# Side-chain choices in a nanobody against human JRKL

A surface that mixes hydrophobic and charged groups poses a chemical problem: a binder must cover the former without leaving the latter stripped of water and unpaired. This site on human Jerky protein homolog-like (JRKL) presented such a mixture, with tyrosine, methionine and leucine lying among acidic and amide side chains on helices bordered by loops.

Target sequence: LQPEQIYNADETGLFWKCLPSRISVIKGKCTVPGHKSIEERVTIMCCANATGLHKLKLCVVGKAKKPRSFKSTDTLNLPVSYFSQKGAWMDLSIFRQWFDKIFVPQVREYLRSKGLQEKAVLLLDNSPTHPNENVLRSDDGQIFAKYLPPNVASLIQPSDQGVIATMKRNYRAGLLQNNLEEGNDLKSFWKKLTLLDALYEIAMAWNLVKPVTISRAW

Starting nanobody sequence: QLQLVESGGGLVQAGGSMRLSCAASGSISSNYMGWHRQAPGKQRELVAAISGGTTYYDDSVKGRFTISRDNTKNTVYLQMNSLKVEDTAVYYCARVAFGKNADDYWGQGTQVTVSS

Predicted starting complex, target first:
């Protein structure tokens, strides 16, 4: 397999409506030090190949099936793949849906566009939120998942804290830049921010993660 | 109420290039602006988006399409290179309104047809 055919995914939580507590001016449903506002958290799953040249559309798990901020927006009009779950956690069902309906087709399209065999492996850590690897395979068996032992997984974690940290930094910088361009004060900005705005911003933040940042994390 | 008007569509041969324009009746400098497309028999999908100079592209167009905007002219562009028959669709310009209770704004669409 070529590096373009080797993928990894990992998850992170994002409190999309919170500023760090030391600079927060508005504390909506988040940011009382300690334990607030799980309702404003989403789970983000990043997925990219070893070269970083194919970054998949982010998978986002939120609480609401049809958030009010989406209005009549179809899911294909979103810059992310959106799923819902009561606690906004990744679970086995969502992971399997994402693998079958998003990962496999997008990887096939990418590999076809590069003239490569439509064969790929998704390397994962062994998390309780991930289904049995026997069910994570394409119909022809050419695209499949493989769980890494913990000692190997710690050595090969391309969507690790470095990549995720870069994405989150880009997200917050983008939110602040939009606030300044709007001429809003910080209170007004946070009051107006919706999940849809956050999804656009995190998708753009993911796009800003350079391929070299991803390839070096391998 | 913001009005969006697309232009630049038409017929082009596969491998060719085309540039779409979206003229807005008001400021777009702080908005999430995007190009969407709807191919025959398919649902409308997001193709590219831009905010604050940062861009997003769907996998199917990455490397071939470029979104840009000119805030002084309130215009968003989509440069489409290396066009494929699969790019045939009605292309819509949209503004995703920032904030609660704001409405989306959509253009009327412009047809792009790529012949083999």
């Amino acid at each position: 397999l070529q590096p373009e055919q080797i993928y990894n995914a990992d998850e992170t939580g994002l409190f999309w409506k919170c500023l760090p507590s030391r600079i927060s001016v508005i504390k909506g449903k988040c940011t009382v030090p300690g334990h607030k506002s799980i309702e404003e958290r989403v789970t983000i799953m990043c997925c990219a190949n070893a070269t970083g040249l194919h970054k998949l559309k982010l998978c986002v798990v939120g609480k609401a099936k049809k958030p009010r901020s989406f209005k009549s927006t179809d899911t294909l009009n979103l810059p992310v793949s959106y799923f819902s779950q009561k606690g906004a956690w990744m679970d086995l069902s969502i992971f399997r849906q994402w693998f079958d309906k998003i990962f496999v087709p997008q990887v096939r399209e990418y590999l076809r566009s590069k003239g490569l065999q439509e064969k790929a492996v998704l390397l994962l850590d062994n998390s309780p939120t991930h289904p049995n690897e026997n069910v994570l395979r394409s119909d022809d068996g050419q695209i499949f998942a493989k769980y890494l032992p913990p000692n190997v997984a710690s050595l090969i974690q391309p969507s690790d804290q470095g990549v995720i940290a870069t994405m989150k930094r880009n997200y917050r910088a983008g939110l602040l830049q939009n606030n300044l361009e709007e001429g809003n004060d910080l209170k007004s900005f946070w009051k107006k921010l919706t999940l849809l705005d956050a999804l656009y911003e995190i998708a753009m933040a993911w796009n800003l993660v350079k391929p070299v940042t991803i390839s070096r994390a391998w | 109420q913001l009005q969006l008007v697309e232009s630049g569509g038409g017929l082009v041969q596969a491998g060719g290039s085309m540039r779409l324009s979206c003229a807005a009746s008001g400021s777009i400098s702080s908005n999430y602006m995007g190009w969407h497309r709807q191919a025959p028999g398919k649902q409308r999908e997001l193709v590219a988006a831009i905010s604050g100079g940062t861009t997003y592209y769907d996998d199917s167009v990455k490397g071939r399409f470029t979104i840009s905007r000119d805030n002084t002219k309130n215009t968003v562009y989509l440069q489409m290179n290396s066009l494929k028959v699969e790019d045939t669709a009605v292309y819509y310009c949209a503004r995703v309104a920032f904030g609660k209770n704001a409405d989306d704004y959509w253009g009327q669409g412009t047809q792009v047809t790529v012949s083999s």

All structures and effects on binding described here were inferred by computation, not observed in experiments. Residues are numbered sequentially along each chain, without an antibody numbering scheme. Each round edited the best design so far, called the reference, and was compared with it.

Round 1. The CDR3 edits Ala97→Ser and Phe98→Leu gave weaker predicted binding. The binder's Phe98 had rested against target Phe189, Leu193 and Asp197. Leucine kept the aspartate contact but exchanged the hydrophobic partners for target Glu182, while position 97 only grazed Asp197 in either form. Loss of the ring's nonpolar packing was the likelier cause, although the edits were not separated. The starting design remained the reference.

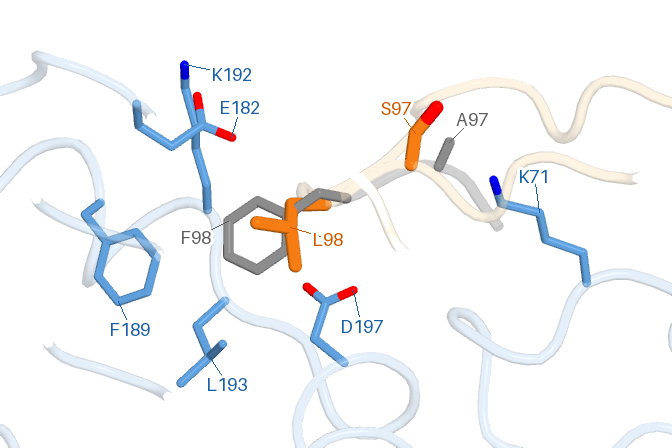
Phe98→Leu and Ala97→Ser near target Glu182, Phe189, Leu193 and Asp197, with old side chains gray, new ones orange and target residues blue. Only one of the repeated predictions is pictured each time, with dashes for its possible hydrogen bonds; the text follows the consensus of the predictions, so the two can differ.

Round 2. With Ala97→Ser and Ala102→Trp in CDR3, the design ranked about the same. Tryptophan lay against target Asn77 and Tyr200, whereas alanine had made a backbone hydrogen bond to target Lys71. The backbone bond from binder Thr55 to target Asn207 also disappeared, so the added packing may simply have offset the losses. Neither edit was kept.

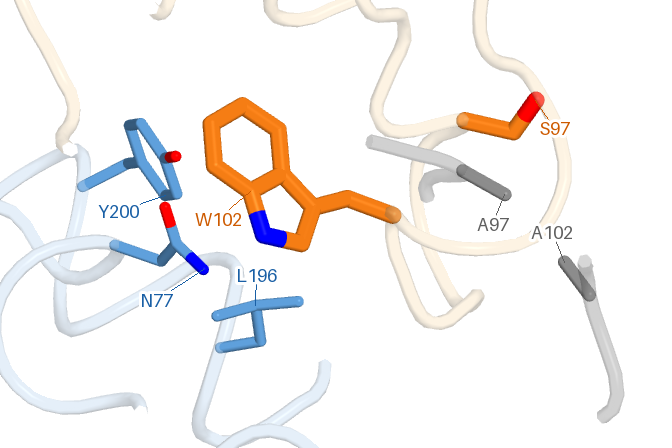
Ala102→Trp and Ala97→Ser with target Asn77, Leu196 and Tyr200, the old binder superimposed on the new pose.

Round 3. Ile50→Val and Thr54→Ile, both in CDR2, ranked slightly worse. Position 50 stayed at the margin of target Met204, and Ile54 met the same target residues as threonine, Met204 and Leu208. The more hydrophobic side chain thus found no new partner, while binder Ser51 lost its hydrogen bond to target Asn178, a possible source of the small decline. The reference stood.

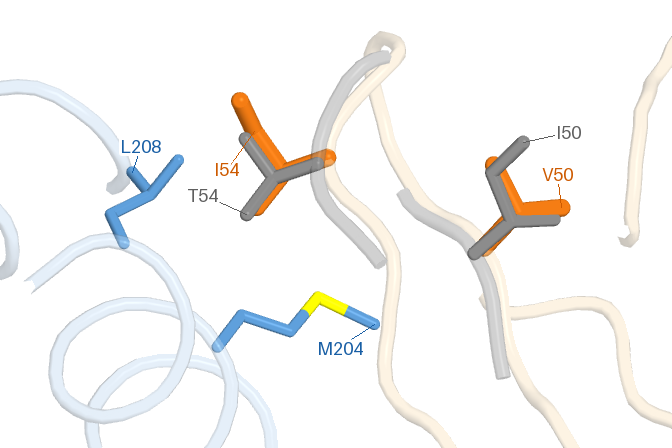
Thr54→Ile and Ile50→Val beside target Met204 and Leu208.

Round 4. The variant carrying Ala97→Pro and Asn101→Asp in CDR3 was predicted to bind better. Direct contacts did not explain this: proline brushed target Asp197 as alanine had, and position 101 went from a faint contact with target Lys71 to no stable contact. Proline restricts backbone rotation and might have steadied the loop, whose Phe98 now also reached target Glu182, but either edit could have been responsible. Both entered the reference.

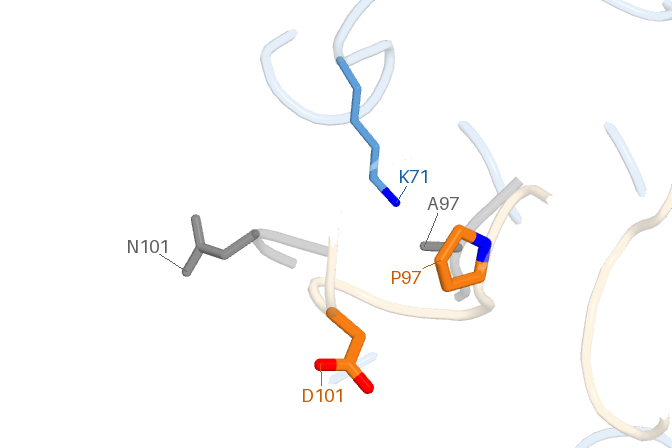
Ala97→Pro and Asn101→Asp, shown with target Lys71.

Round 5. Tyr32→Glu in CDR1, combined with the reversal Asp101→Asn, ranked far worse. Binder Tyr32 had hydrogen-bonded to target Asn178 and Glu201 while lying against Asp197, Tyr200 and Glu201. The variant could not be placed reliably on the target, so its contacts were unknown. Replacing a ring with a carboxylate beside acidic residues was the more plausible cause, since earlier designs had accommodated Asn101. Both edits were discarded.

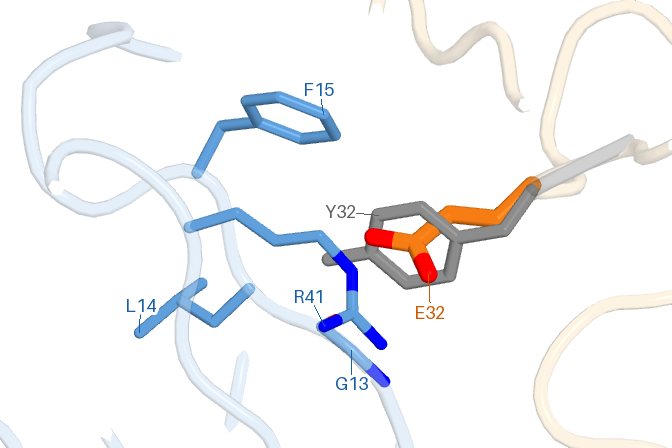
Tyr32→Glu with target Gly13, Leu14, Phe15 and Arg41, the old binder superimposed on the new pose.

Round 6. Predicted binding was weaker after the single CDR2 edit Thr55→Leu. The backbone hydrogen bond to target Asn207 survived, and no lost contact accounted for the result. A small, polar, β-branched residue may have suited this position better than leucine. Threonine was retained.

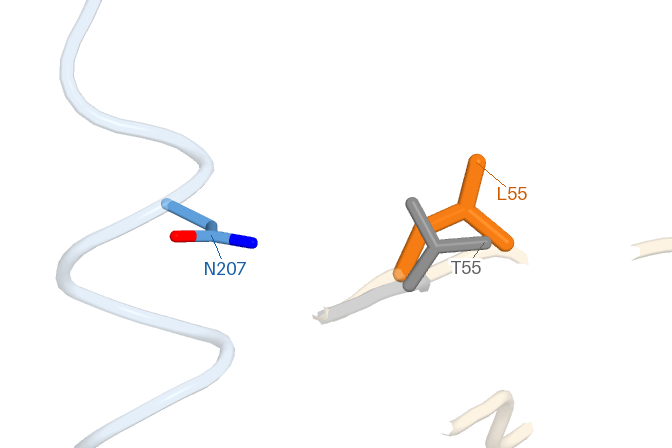
Thr55→Leu next to target Asn207.

Round 7. Gly99→Lys in CDR3 made predicted binding far weaker. Lysine formed a salt bridge with target Glu182, but it also approached the positive charge of target Lys192, and glycine's backbone hydrogen bond to target Asp197 was gone. On either side, binder Phe98 parted from target Leu193 and binder Lys100 lost its main-chain bond to Lys192. The new ion pair apparently could not repay the disturbance to a closely fitted loop, and glycine stayed.

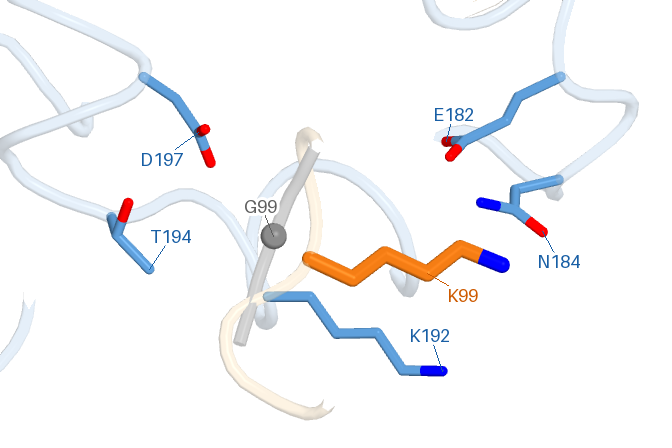
Gly99→Lys among target Glu182, Lys192 and Asp197.

Round 8. Thr54→Arg in CDR2 gave stronger predicted binding. Arginine preserved the packing against target Met204 and Leu208, extended to Gly174 and formed a salt bridge with Glu201. Binder Thr55 also gained a hydrogen bond to target Asn207. Arginine probably suited this mixed patch because its methylene groups could cover nonpolar surface while its guanidinium group reached the acid. This variant became the reference.

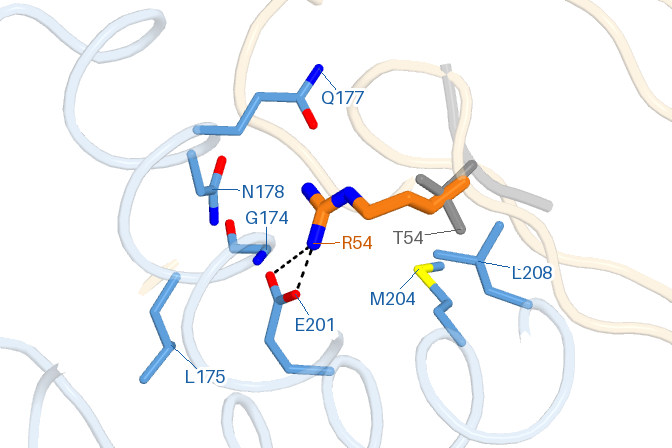
Thr54→Arg with target Gly174, Asn178, Glu201, Met204 and Leu208.

Round 9. Together, Ala49→Trp in CDR2 and Asp103→Trp in CDR3 ranked far worse. Trp49 added target Met204 to alanine's contact with Tyr200, while Trp103, replacing a residue with no steady partner, only skimmed target Ser72. Meanwhile binder Tyr32 lost its hydrogen bond to target Asn178 and its packing against Glu201. Bulk at position 49 may have displaced established contacts, though neither tryptophan was tested alone. Both were dropped.

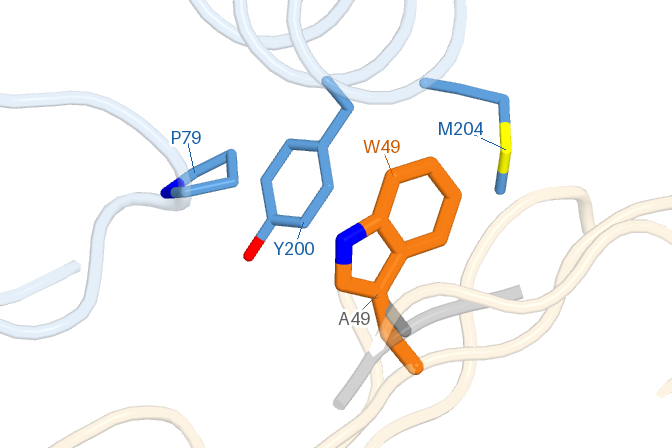
Ala49→Trp near target Pro79, Tyr200 and Met204.

Round 10. Ile50→Asp in CDR2 and Lys100→Ser in CDR3 left predicted binding essentially unchanged. Position 50 again hardly reached target Met204. Lys100 had only faint contact with target Lys192 and Thr194 in this reference, and serine bonded to Lys192 through the main chain. Both side chains appeared peripheral, which could explain why the changes in charge were tolerated. The reference was kept.

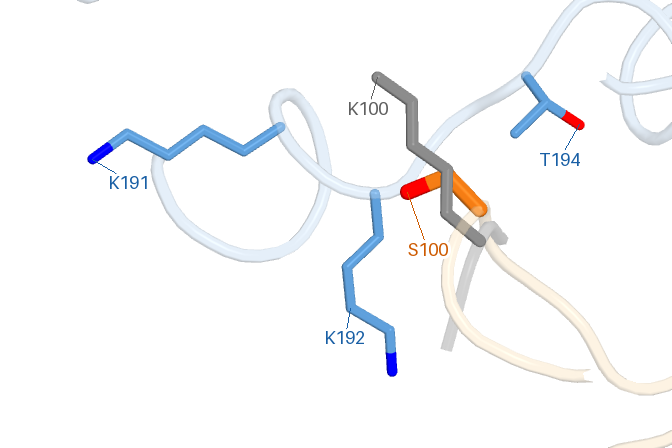
Lys100→Ser beside target Lys191, Lys192 and Thr194.

Round 11. With the CDR3 edits Phe98→Tyr and Asp103→Tyr, the nanobody was predicted to bind better. Tyr98 preserved the ring's contacts with target Phe189, Lys192, Leu193 and Asp197 and added a hydrogen bond to the Phe189 backbone. Tyr103, unlike the unengaged aspartate, lay against target Asn77 and hydrogen-bonded to its backbone and to target Tyr200. Each tyrosine combined packing with polar bonding, so the gain could not be assigned to one. Both were carried forward.

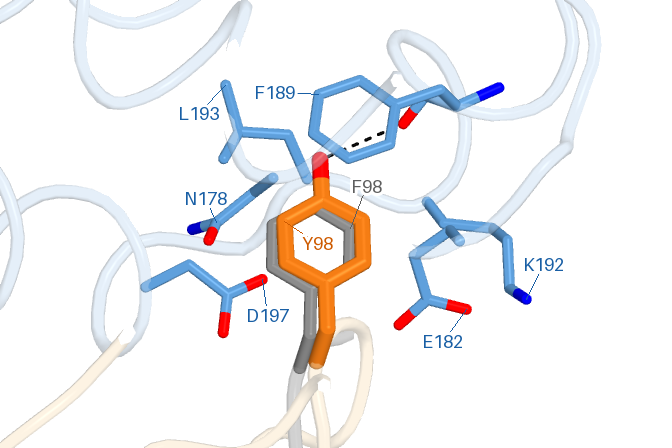
Phe98→Tyr among target Phe189, Lys192, Leu193 and Asp197.

Round 12. Ser30→His in CDR1 ranked about level with the reference. Its contact moved from target Glu182 to the adjacent Glu181, and binder Tyr98 lost its bond to the target Phe189 backbone as binder Gln43 gained one to target Asp74. These exchanges seemed to balance, and the edit was not adopted.

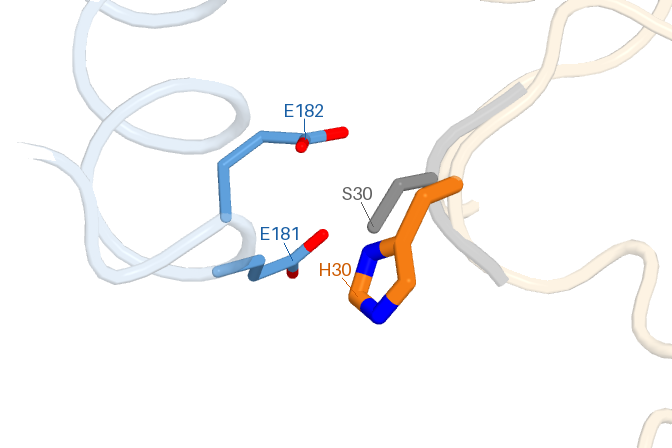
Ser30→His beside target Glu181 and Glu182.

Round 13. Ala49→Met in CDR2 with Val96→Tyr in CDR3 was predicted to bind worse. Methionine reached target Met204 as well as Tyr200. Tyr96 kept valine's contacts with target Leu196 and Tyr200 and added hydrogen bonds to Thr194 and Asp197. However, binder Tyr32 no longer rested on target Asp197 or Tyr200, and binder His36 lost its bond to target Asn77. As in round 9, larger residues may have gained contacts at their neighbors' expense. Neither edit was retained.

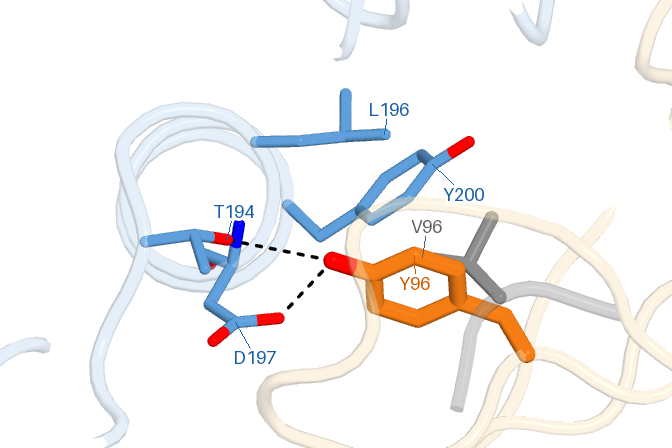
Val96→Tyr with target Thr194, Leu196, Asp197 and Tyr200.

Round 14. Arg54→Val in CDR2 weakened predicted binding. Valine still touched target Met204 and Leu208, but it lacked arginine's salt bridge to Glu201, hydrogen bond to Asn178 and contact with Gly174. Taken with rounds 3 and 8, this suggested that reach and a charged tip mattered here beyond nonpolar packing. Arginine stayed.

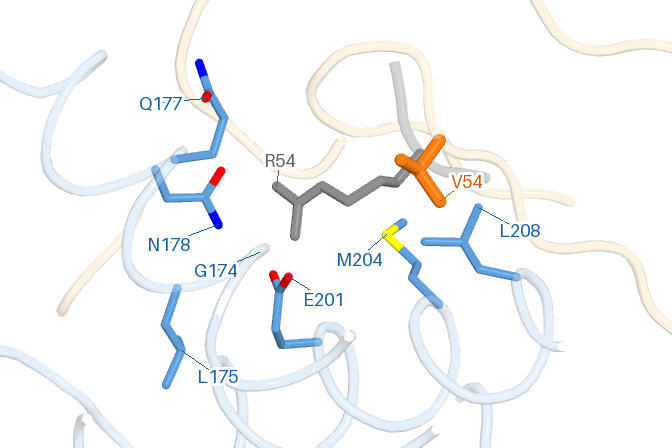
Arg54→Val near target Gly174, Asn178, Glu201, Met204 and Leu208.

The best design was that of round 11, carrying Thr54→Arg, Ala97→Pro, Phe98→Tyr, Asn101→Asp and Asp103→Tyr. It ranked far better than the start, and its interface was predicted with confidence.

Final nanobody sequence: QLQLVESGGGLVQAGGSMRLSCAASGSISSNYMGWHRQAPGKQRELVAAISGGRTYYDDSVKGRFTISRDNTKNTVYLQMNSLKVEDTAVYYCARVPYGKDAYDYWGQGTQVTVSS

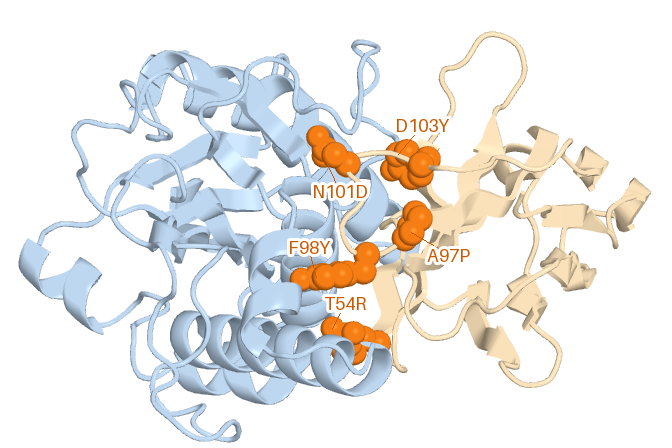
The final complex, with the target pale blue, the binder pale orange and side chains that differ from the start as orange spheres.

Overall, the predictions favored side chains that packed against this target while also pairing with its polar groups. On the binder, these were Tyr32 and Arg54, both engaging target Asn178 and Glu201, and the tyrosines tested jointly at 98 and 103, facing target Phe189 and Asn77 respectively. Glycine at 99, threonine at 55 and the combination of Pro97 with Asp101 were also preferred. Binder framework residues His36 and Leu46 held the target loop around Asn77 but were never varied, whereas binder positions 30, 50 and 100 tolerated change.

The predictions disfavored lysine at binder position 99, leucine at 55 and a short hydrophobic residue at 54. Paired edits argued, less directly, against an acid at 32, loss of the ring at 98 and added bulk at 49 and 96, where the compact alanine and valine already met target Tyr200.